# A minibinder against an alphaproteobacterial sterol-binding protein

The starting design is a helical minibinder of 74 residues, modelled with its first helix lying along a largely hydrophobic surface of the target, a sterol-binding protein from Alphaproteobacteria. All structures and outcomes here come from computation, and none has been measured.

Target sequence: MSLDSIAAKIGERVAGAGFDKSVKFDLGEAGVIVIDGATVSTNNADADCTISMSKDDFESLVSGELDPTAAFMQGKMKVDGDMSAAMALSQVL

Starting binder sequence: PLNLESLPYAEQVALFILSPRIALNPGEDSVRSVTRSLSGFPAAEEIADHAERQRRSPEPREAWRRVRERLRAQ

Co-folded model of the target and the binder:
Amino acid sequence: MSLDSIAAKIGERVAGAGFDKSVKFDLGEAGVIVIDGATVSTNNADADCTISMSKDDFESLVSGELDPTAAFMQGKMKVDGDMSAAMALSQVL
Amino acid sequence: PLNLESLPYAEQVALFILSPRIALNPGEDSVRSVTRSLSGFPAAEEIADHAERQRRSPEPREAWRRVRERLRAQ
Repeated sequence: MSLDSIAAKIGERVAGAGFDKSVKFDLGEAGVIVIDGATVSTNNADADCTISMSKDDFESLVSGELDPTAAFMQGKMKVDGDMSAAMALSQVL
Repeated sequence: PLNLESLPYAEQVALFILSPRIALNPGEDSVRSVTRSLSGFPAAEEIADHAERQRRSPEPREAWRRVRERLRAQ
């Protein structure tokens, strides 16, 4: 699944949801996905919360091949900024 | 009502990634994998019930309902 198609699906989920924070998935050289309120883009920007991981780990986490608790404890997923923004996003997806 | 921000931080981070798993693929594969990931959480069923009630889109909502049912059946 491409970053553009992931961004589009996330956009469908956040549309009209009242999300008013920003969250960035930072996949390094593979790019970013920034969710800012109802706007989702692949253009890098600052966000209230940044979740960093490799693209391979992101794909494994989303597919279910990689357990997210294990990934966090192993340092594969790093969280910077306001975790409440990430939790707010998770409640609308 | 469940307060997600009161969960241990590692559980909050895990829950954050489980939501896009469902959002991107609300099918049975994701239902199974999310159920597996949540099974170790003390409040797993309450978390899935909360997630079901919070979703406005029918596909993620149904997926979270199935997660809740699988957790209850354990």

From helix 1, binder Y9 and V13 rest against target F72 and M83, binder F16 meets target V23, F25, I51 and A86, and binder I17 meets target L61, P68 and M77. Farther along, binder R21 hydrogen-bonds to the target backbone, and binder L24 touches target I6, K9 and V62. Loops and other helices add contacts around the edge. Every mutation below is made in the binder, and each variant is built from and compared with the running best, initially the starting design.

1. Does Y9A give this binder better affinity for the target than the running best has? No, predicted affinity is far poorer. The tyrosine in helix 1 lies against target F72 and M83, while the alanine variant cannot be placed on the target with confidence. A methyl group is probably too small to cover this hydrophobic patch.

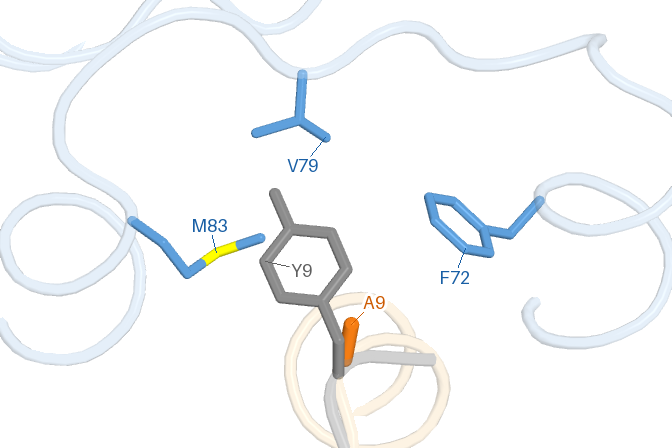
Y9A beside target F72, V79 and M83, with the old side chain in gray, the new one in orange and target residues in blue. Each close-up shows one of several predicted models, with close polar atoms joined by dashes; some don't hold up in repeat predictions, and the text doesn't count them.

2. I need a binder at least as good as the running best. Does V13A clear that bar? No, it is predicted to fall far short. One turn along helix 1, the valine nestles among target F72, M77, V79 and M83. Alanine yields no reliable binding arrangement, plausibly because losing the branched side chain leaves a gap in a greasy cluster.

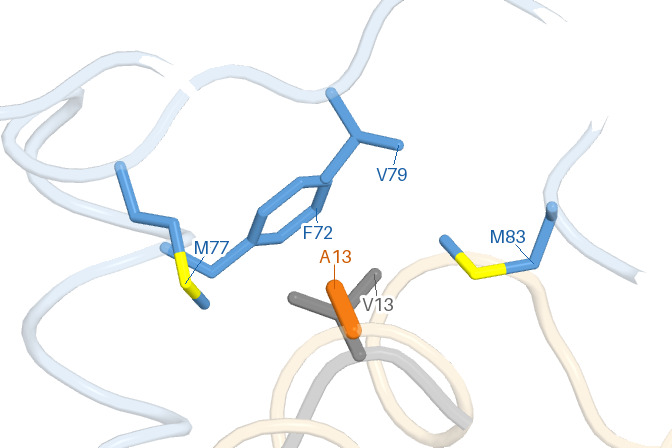
V13A with target F72, M77, V79 and M83.

3. Should I expect E59N to leave binding intact, or change it? Expect a large change for the worse. The glutamate in helix 4 only grazes target R13, yet with asparagine the modelled complex becomes uncertain. Losing a negative charge near that arginine could matter, but so slight a contact does not explain the result.

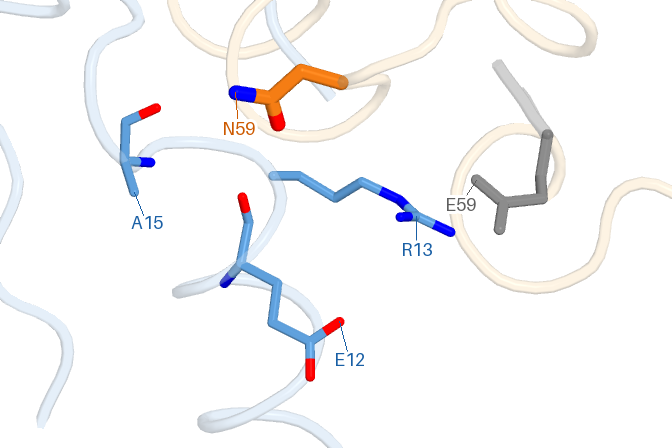
E59N laid onto the earlier design's pose, near target E12, R13 and A15.

4. What does R21K do to binding? It sharply weakens predicted binding. The arginine in helix 1 hydrogen-bonds to the backbone of target L61 and L66 and leans on V62 and G64. Lysine keeps the charge, but the variant has no dependable fit. Arginine's broad guanidinium group can probably bridge those backbone carbonyls in a way that a single amino group cannot.

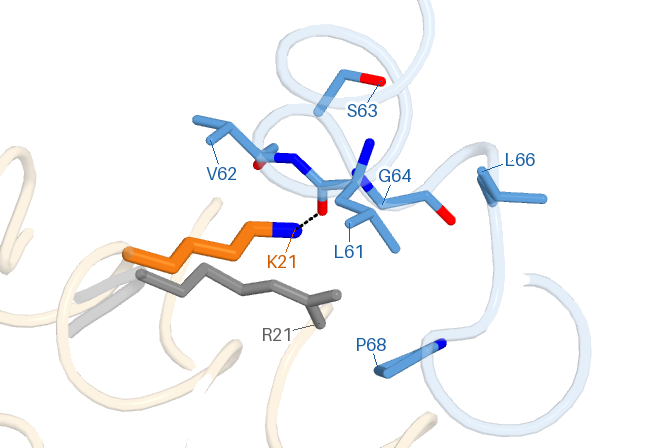
R21K with target L61, V62, G64 and L66.

5. Do S57G and P60A together make the binder bind the target better? No, it is predicted to bind much worse. Binder S57, in a loop, brushes target R13, and binder P60, in helix 4, rests against it. With both replaced, the binder's position is unresolved. Adding glycine and removing proline may loosen this corner, though neither mutation can be singled out.

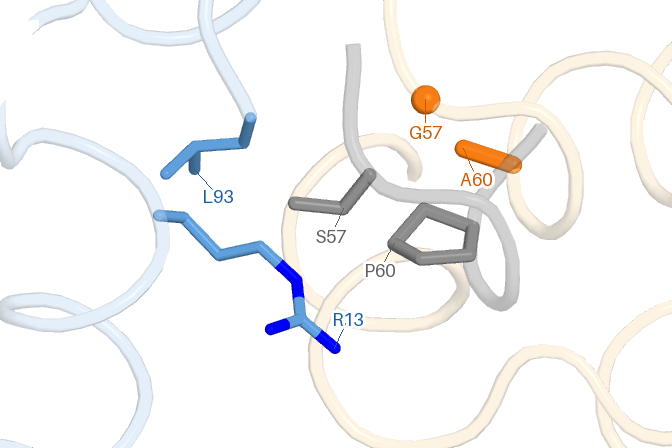
S57G and P60A with target R13 and L93.

6. Assuming a variant with E5Q and L15M were built, would it beat the running best? Probably not; it is predicted to fall far behind. Binder E5, in the opening loop, makes only glancing contact with target S84, as binder L15, in helix 1, does with target M87 and S90. The variant finds no convincing placement. These faint contacts explain neither the loss nor which mutation causes it.

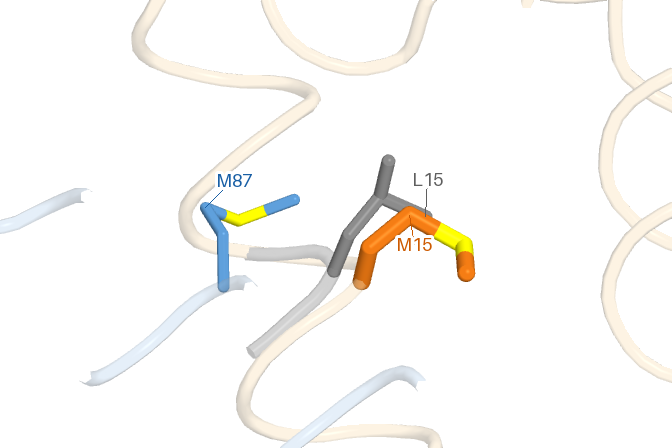
L15M beside target M87.

7. Do E5L and R56K give better affinity than the running best has? Yes, predicted affinity is better. Where the glutamate hardly reaches target S84, leucine settles against both S84 and M87. In another loop, binder R56 gives up a hydrogen bond to the backbone of target G16 and contact with A17, and the lysine makes no lasting contact. The added nonpolar packing is a plausible source of the gain, but the mutations are not tested apart. Both carry forward in the new running best.

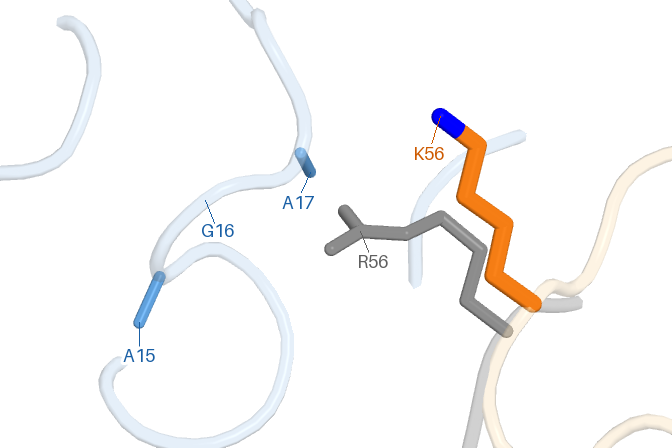
R56K with target A15, G16 and A17.

8. Does a variant with P20R and A23Q at least equal the running best? No, the prediction puts it far below. In helix 1, binder P20 and A23 both touch target L93, and the backbone of A23 hydrogen-bonds to target R13. The variant's binding mode is uncertain. A charge against leucine or crowding by glutamine could be responsible, and the pair cannot distinguish them.

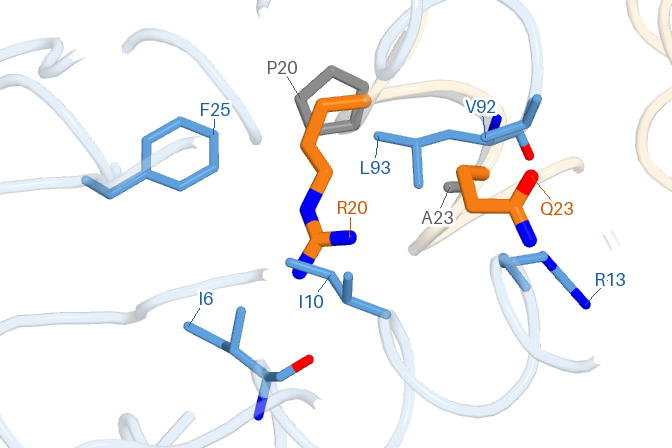
P20R and A23Q laid onto the earlier design's pose, with target R13, F25 and L93.

9. Should I expect L15S to preserve binding, or alter it? Expect it to become much worse. Leucine only skims target M87, and serine likewise skims M87 and S90. Elsewhere, binder H50 gains contact with target Q91, but binder A10 loses target F72 and binder V13 loses target V79 and M83. Leucine may help hold helix 1 in position, an indirect role that its own contacts would not reveal.

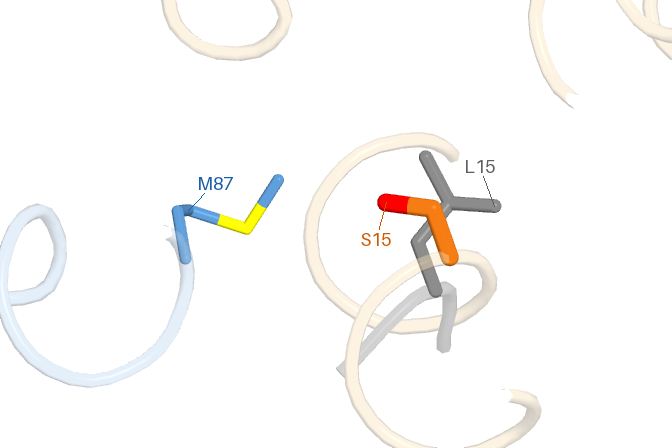
L15S beside target M87.

10. What do A23S and S37N do to binding? They greatly weaken it in the prediction. Serine at position 23 keeps alanine's contacts and adds hydrogen bonds to target R13 and the backbone of L93. In helix 2, binder S37 sits against target P68, whereas asparagine only brushes D67 and P68. Binder V13 also loses target M83, and binder S19 loses target L93. Whichever mutation is responsible, extra hydrogen bonds do not guarantee a better design.

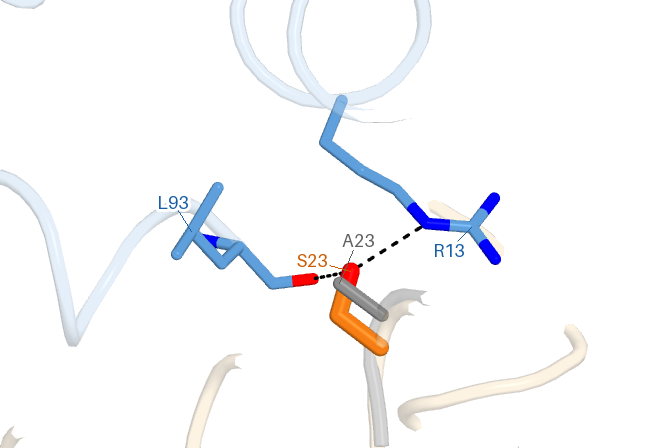
A23S with target R13 and L93.

11. Does R55G make the binder bind better? No, predicted binding drops steeply. This loop arginine hydrogen-bonds to target Q91 and the backbone of S90, and lies along Q91 and L93. With glycine, no trustworthy complex emerges. The mutation probably removes an anchor at the target's C-terminal end and may also make the loop floppier.

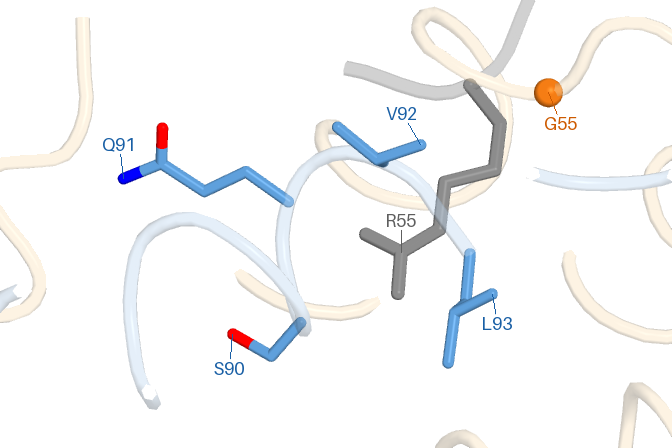
R55G with target S90, Q91, V92 and L93.

12. If built, would a variant with R21M and L24I outdo the running best? Probably not; it is expected to trail by a wide margin. Methionine touches target L61 but lacks arginine's backbone hydrogen bonds and its contacts with V62 and G64. Isoleucine keeps leucine's partners, target I6, K9 and V62, and adds M1. Binder L4 loses target Q91, and binder S19 loses target L93. Given R21K, the missing arginine is the likelier cause, though this pair does not isolate it.

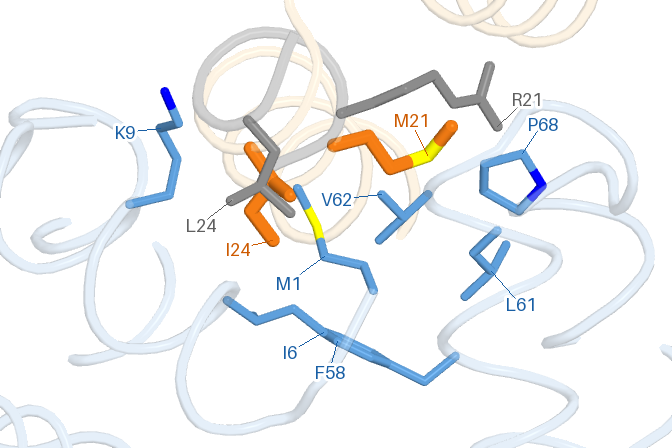
R21M and L24I with target M1, I6, K9, L61 and V62.

13. Does A14G improve on the affinity of the running best? No, predicted affinity is poorer. The alanine in helix 1 fits against target P68, while glycine scarcely reaches P68 and T69, and binder S19 loses contact with target L93. The methyl group probably supplies a snug contact, and glycine also tends to destabilize helices.

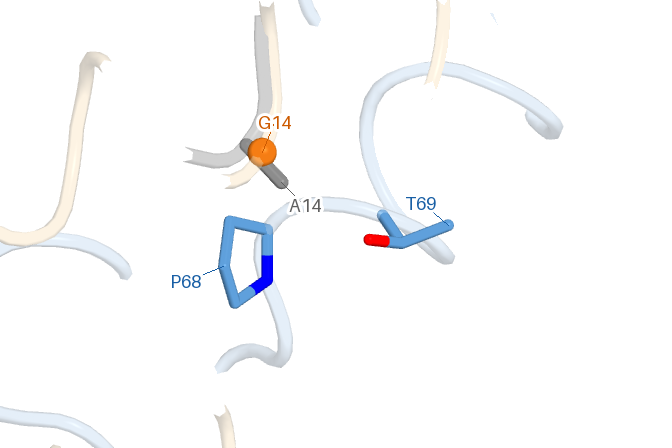
A14G with target P68 and T69.

14. Is the L24V variant at least as good as the running best? Yes, it roughly matches it in the prediction. Valine retains contact with target I6, K9 and V62 and also reaches M1. This site appears to accept a smaller hydrophobic side chain, but with no clear gain the running best keeps leucine.

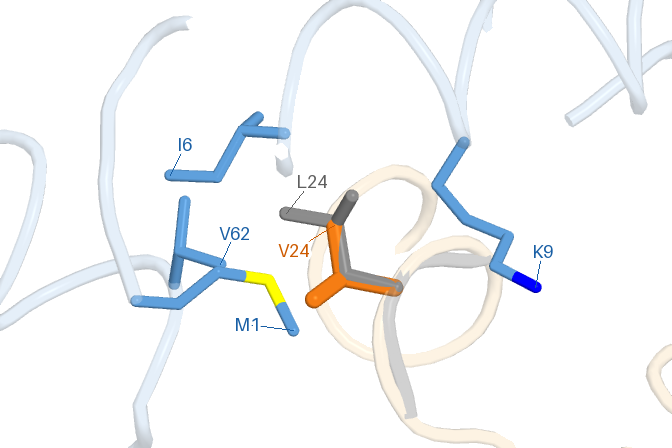
L24V with target M1, I6, K9 and V62.

15. Should I expect L24K to leave binding as it is, or change it? Expect a marked change for the worse. Leucine's contacts with target I6, K9 and V62 give way to a complex that cannot be modelled confidently. Lysine would bring a positive charge to nonpolar side chains and to target K9, which may be why it fares so differently from valine.

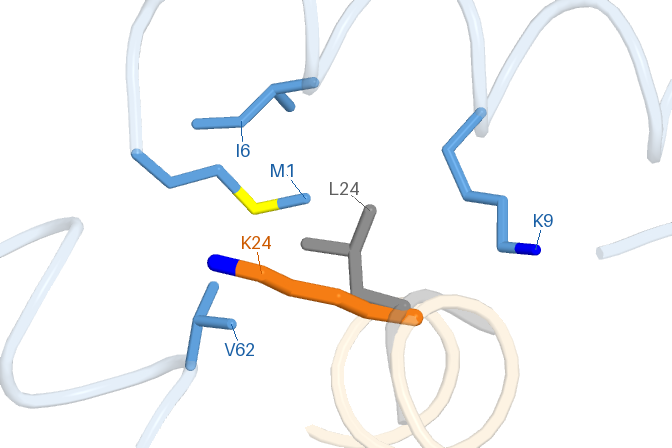
L24K laid onto the earlier design's pose, with target M1, I6, K9 and V62.

16. What does Y9L do to binding? It strengthens predicted binding. Leucine meets the same target residues as tyrosine, F72 and M83. Binder F16 gains contact with target M83, while binder L4, V13 and L18 lose target Q91, V79 and P68, respectively. The contacts alone do not explain the gain, but together with Y9A it suggests that this site needs hydrophobic bulk and can do without an aromatic ring. L9 joins the running best.

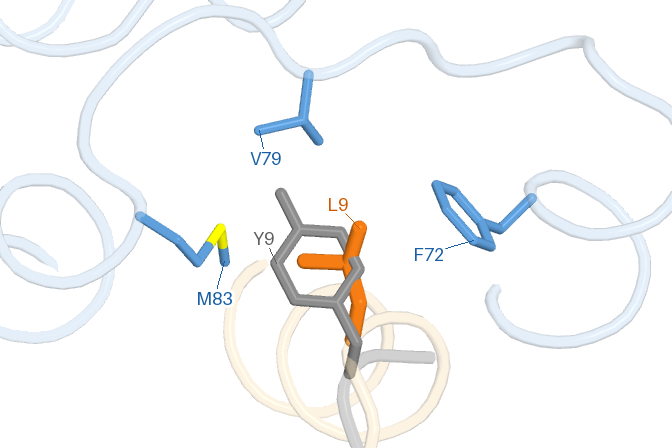
Y9L with target F72, V79 and M83.

17. Does P20I make the binder bind better? Yes, predicted binding rises greatly. Proline touches target L93, and isoleucine keeps that contact while reaching F25. Binder Q12 and L15 now meet target M87, and binder L4 regains target Q91, although binder F16 loses target M83 and binder S19 loses its hydrogen bond to the backbone of target S90. Isoleucine probably fills the hydrophobic space more fully, and it restores a backbone NH within helix 1. The variant becomes the running best.

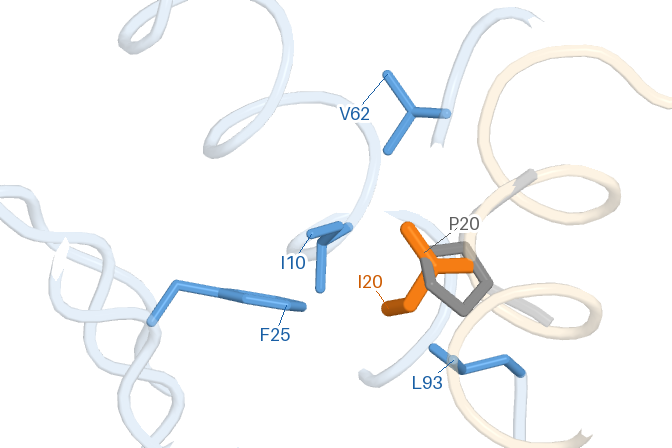
P20I with target I10, F25, V62 and L93.

18. Assuming the H50L variant were built, would it beat the running best? Probably not; they are predicted to be about even. The histidine in helix 3 touches target Q91, whereas leucine has no persistent partner on the target. Binder Q54 picks up contact with that glutamine and binder L4 loses it. This edge contact seems replaceable, and H50 stays.

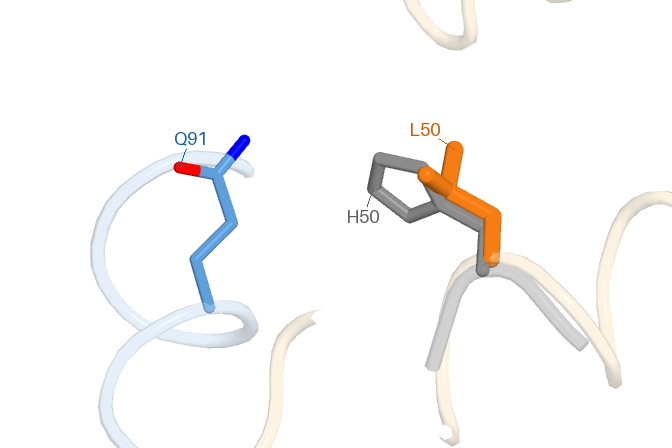
H50L beside target Q91.

The best design overall is variant 17, which carries E5L, Y9L, P20I and R56K. It is predicted to bind far better than the starting design, and its interface is modelled with confidence.

Final binder sequence: PLNLLSLPLAEQVALFILSIRIALNPGEDSVRSVTRSLSGFPAAEEIADHAERQRKSPEPREAWRRVRERLRAQ

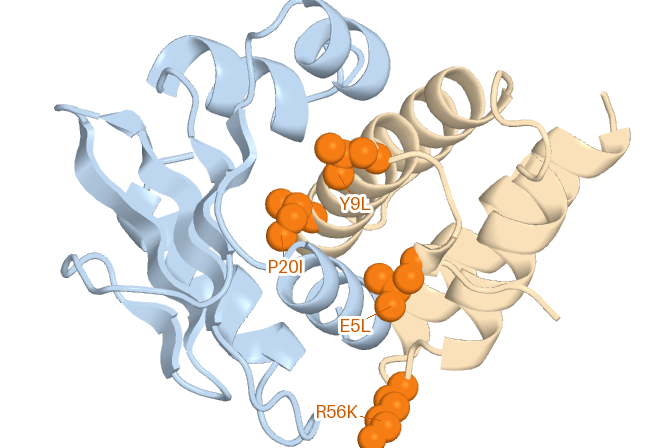
The whole final complex, with the target in pale blue, the binder in pale orange and the side chains that differ from the start as orange spheres.

For this target, the predictions favor a well-filled hydrophobic face on helix 1. Binder L9 and V13 cover target F72 and M83, binder A14 fits against target P68, and binder I20 reaches target F25 and L93. Position 24 takes leucine or valine against target I6 and V62. Binder F16 and I17 also lie in this face, although neither is varied. At the edge, leucine at position 5 appears to suit target M87, with the caveat that it arrives together with R56K.

Around that face, the predictions favor arginine at binder positions 21 and 55, where it hydrogen-bonds to the target backbone. They argue against alanine at 9 or 13, glycine at 14 or 55, and lysine at 21 or 24. They also favor keeping binder L15 and E59, since a residue that hardly touches the target is not necessarily safe to change.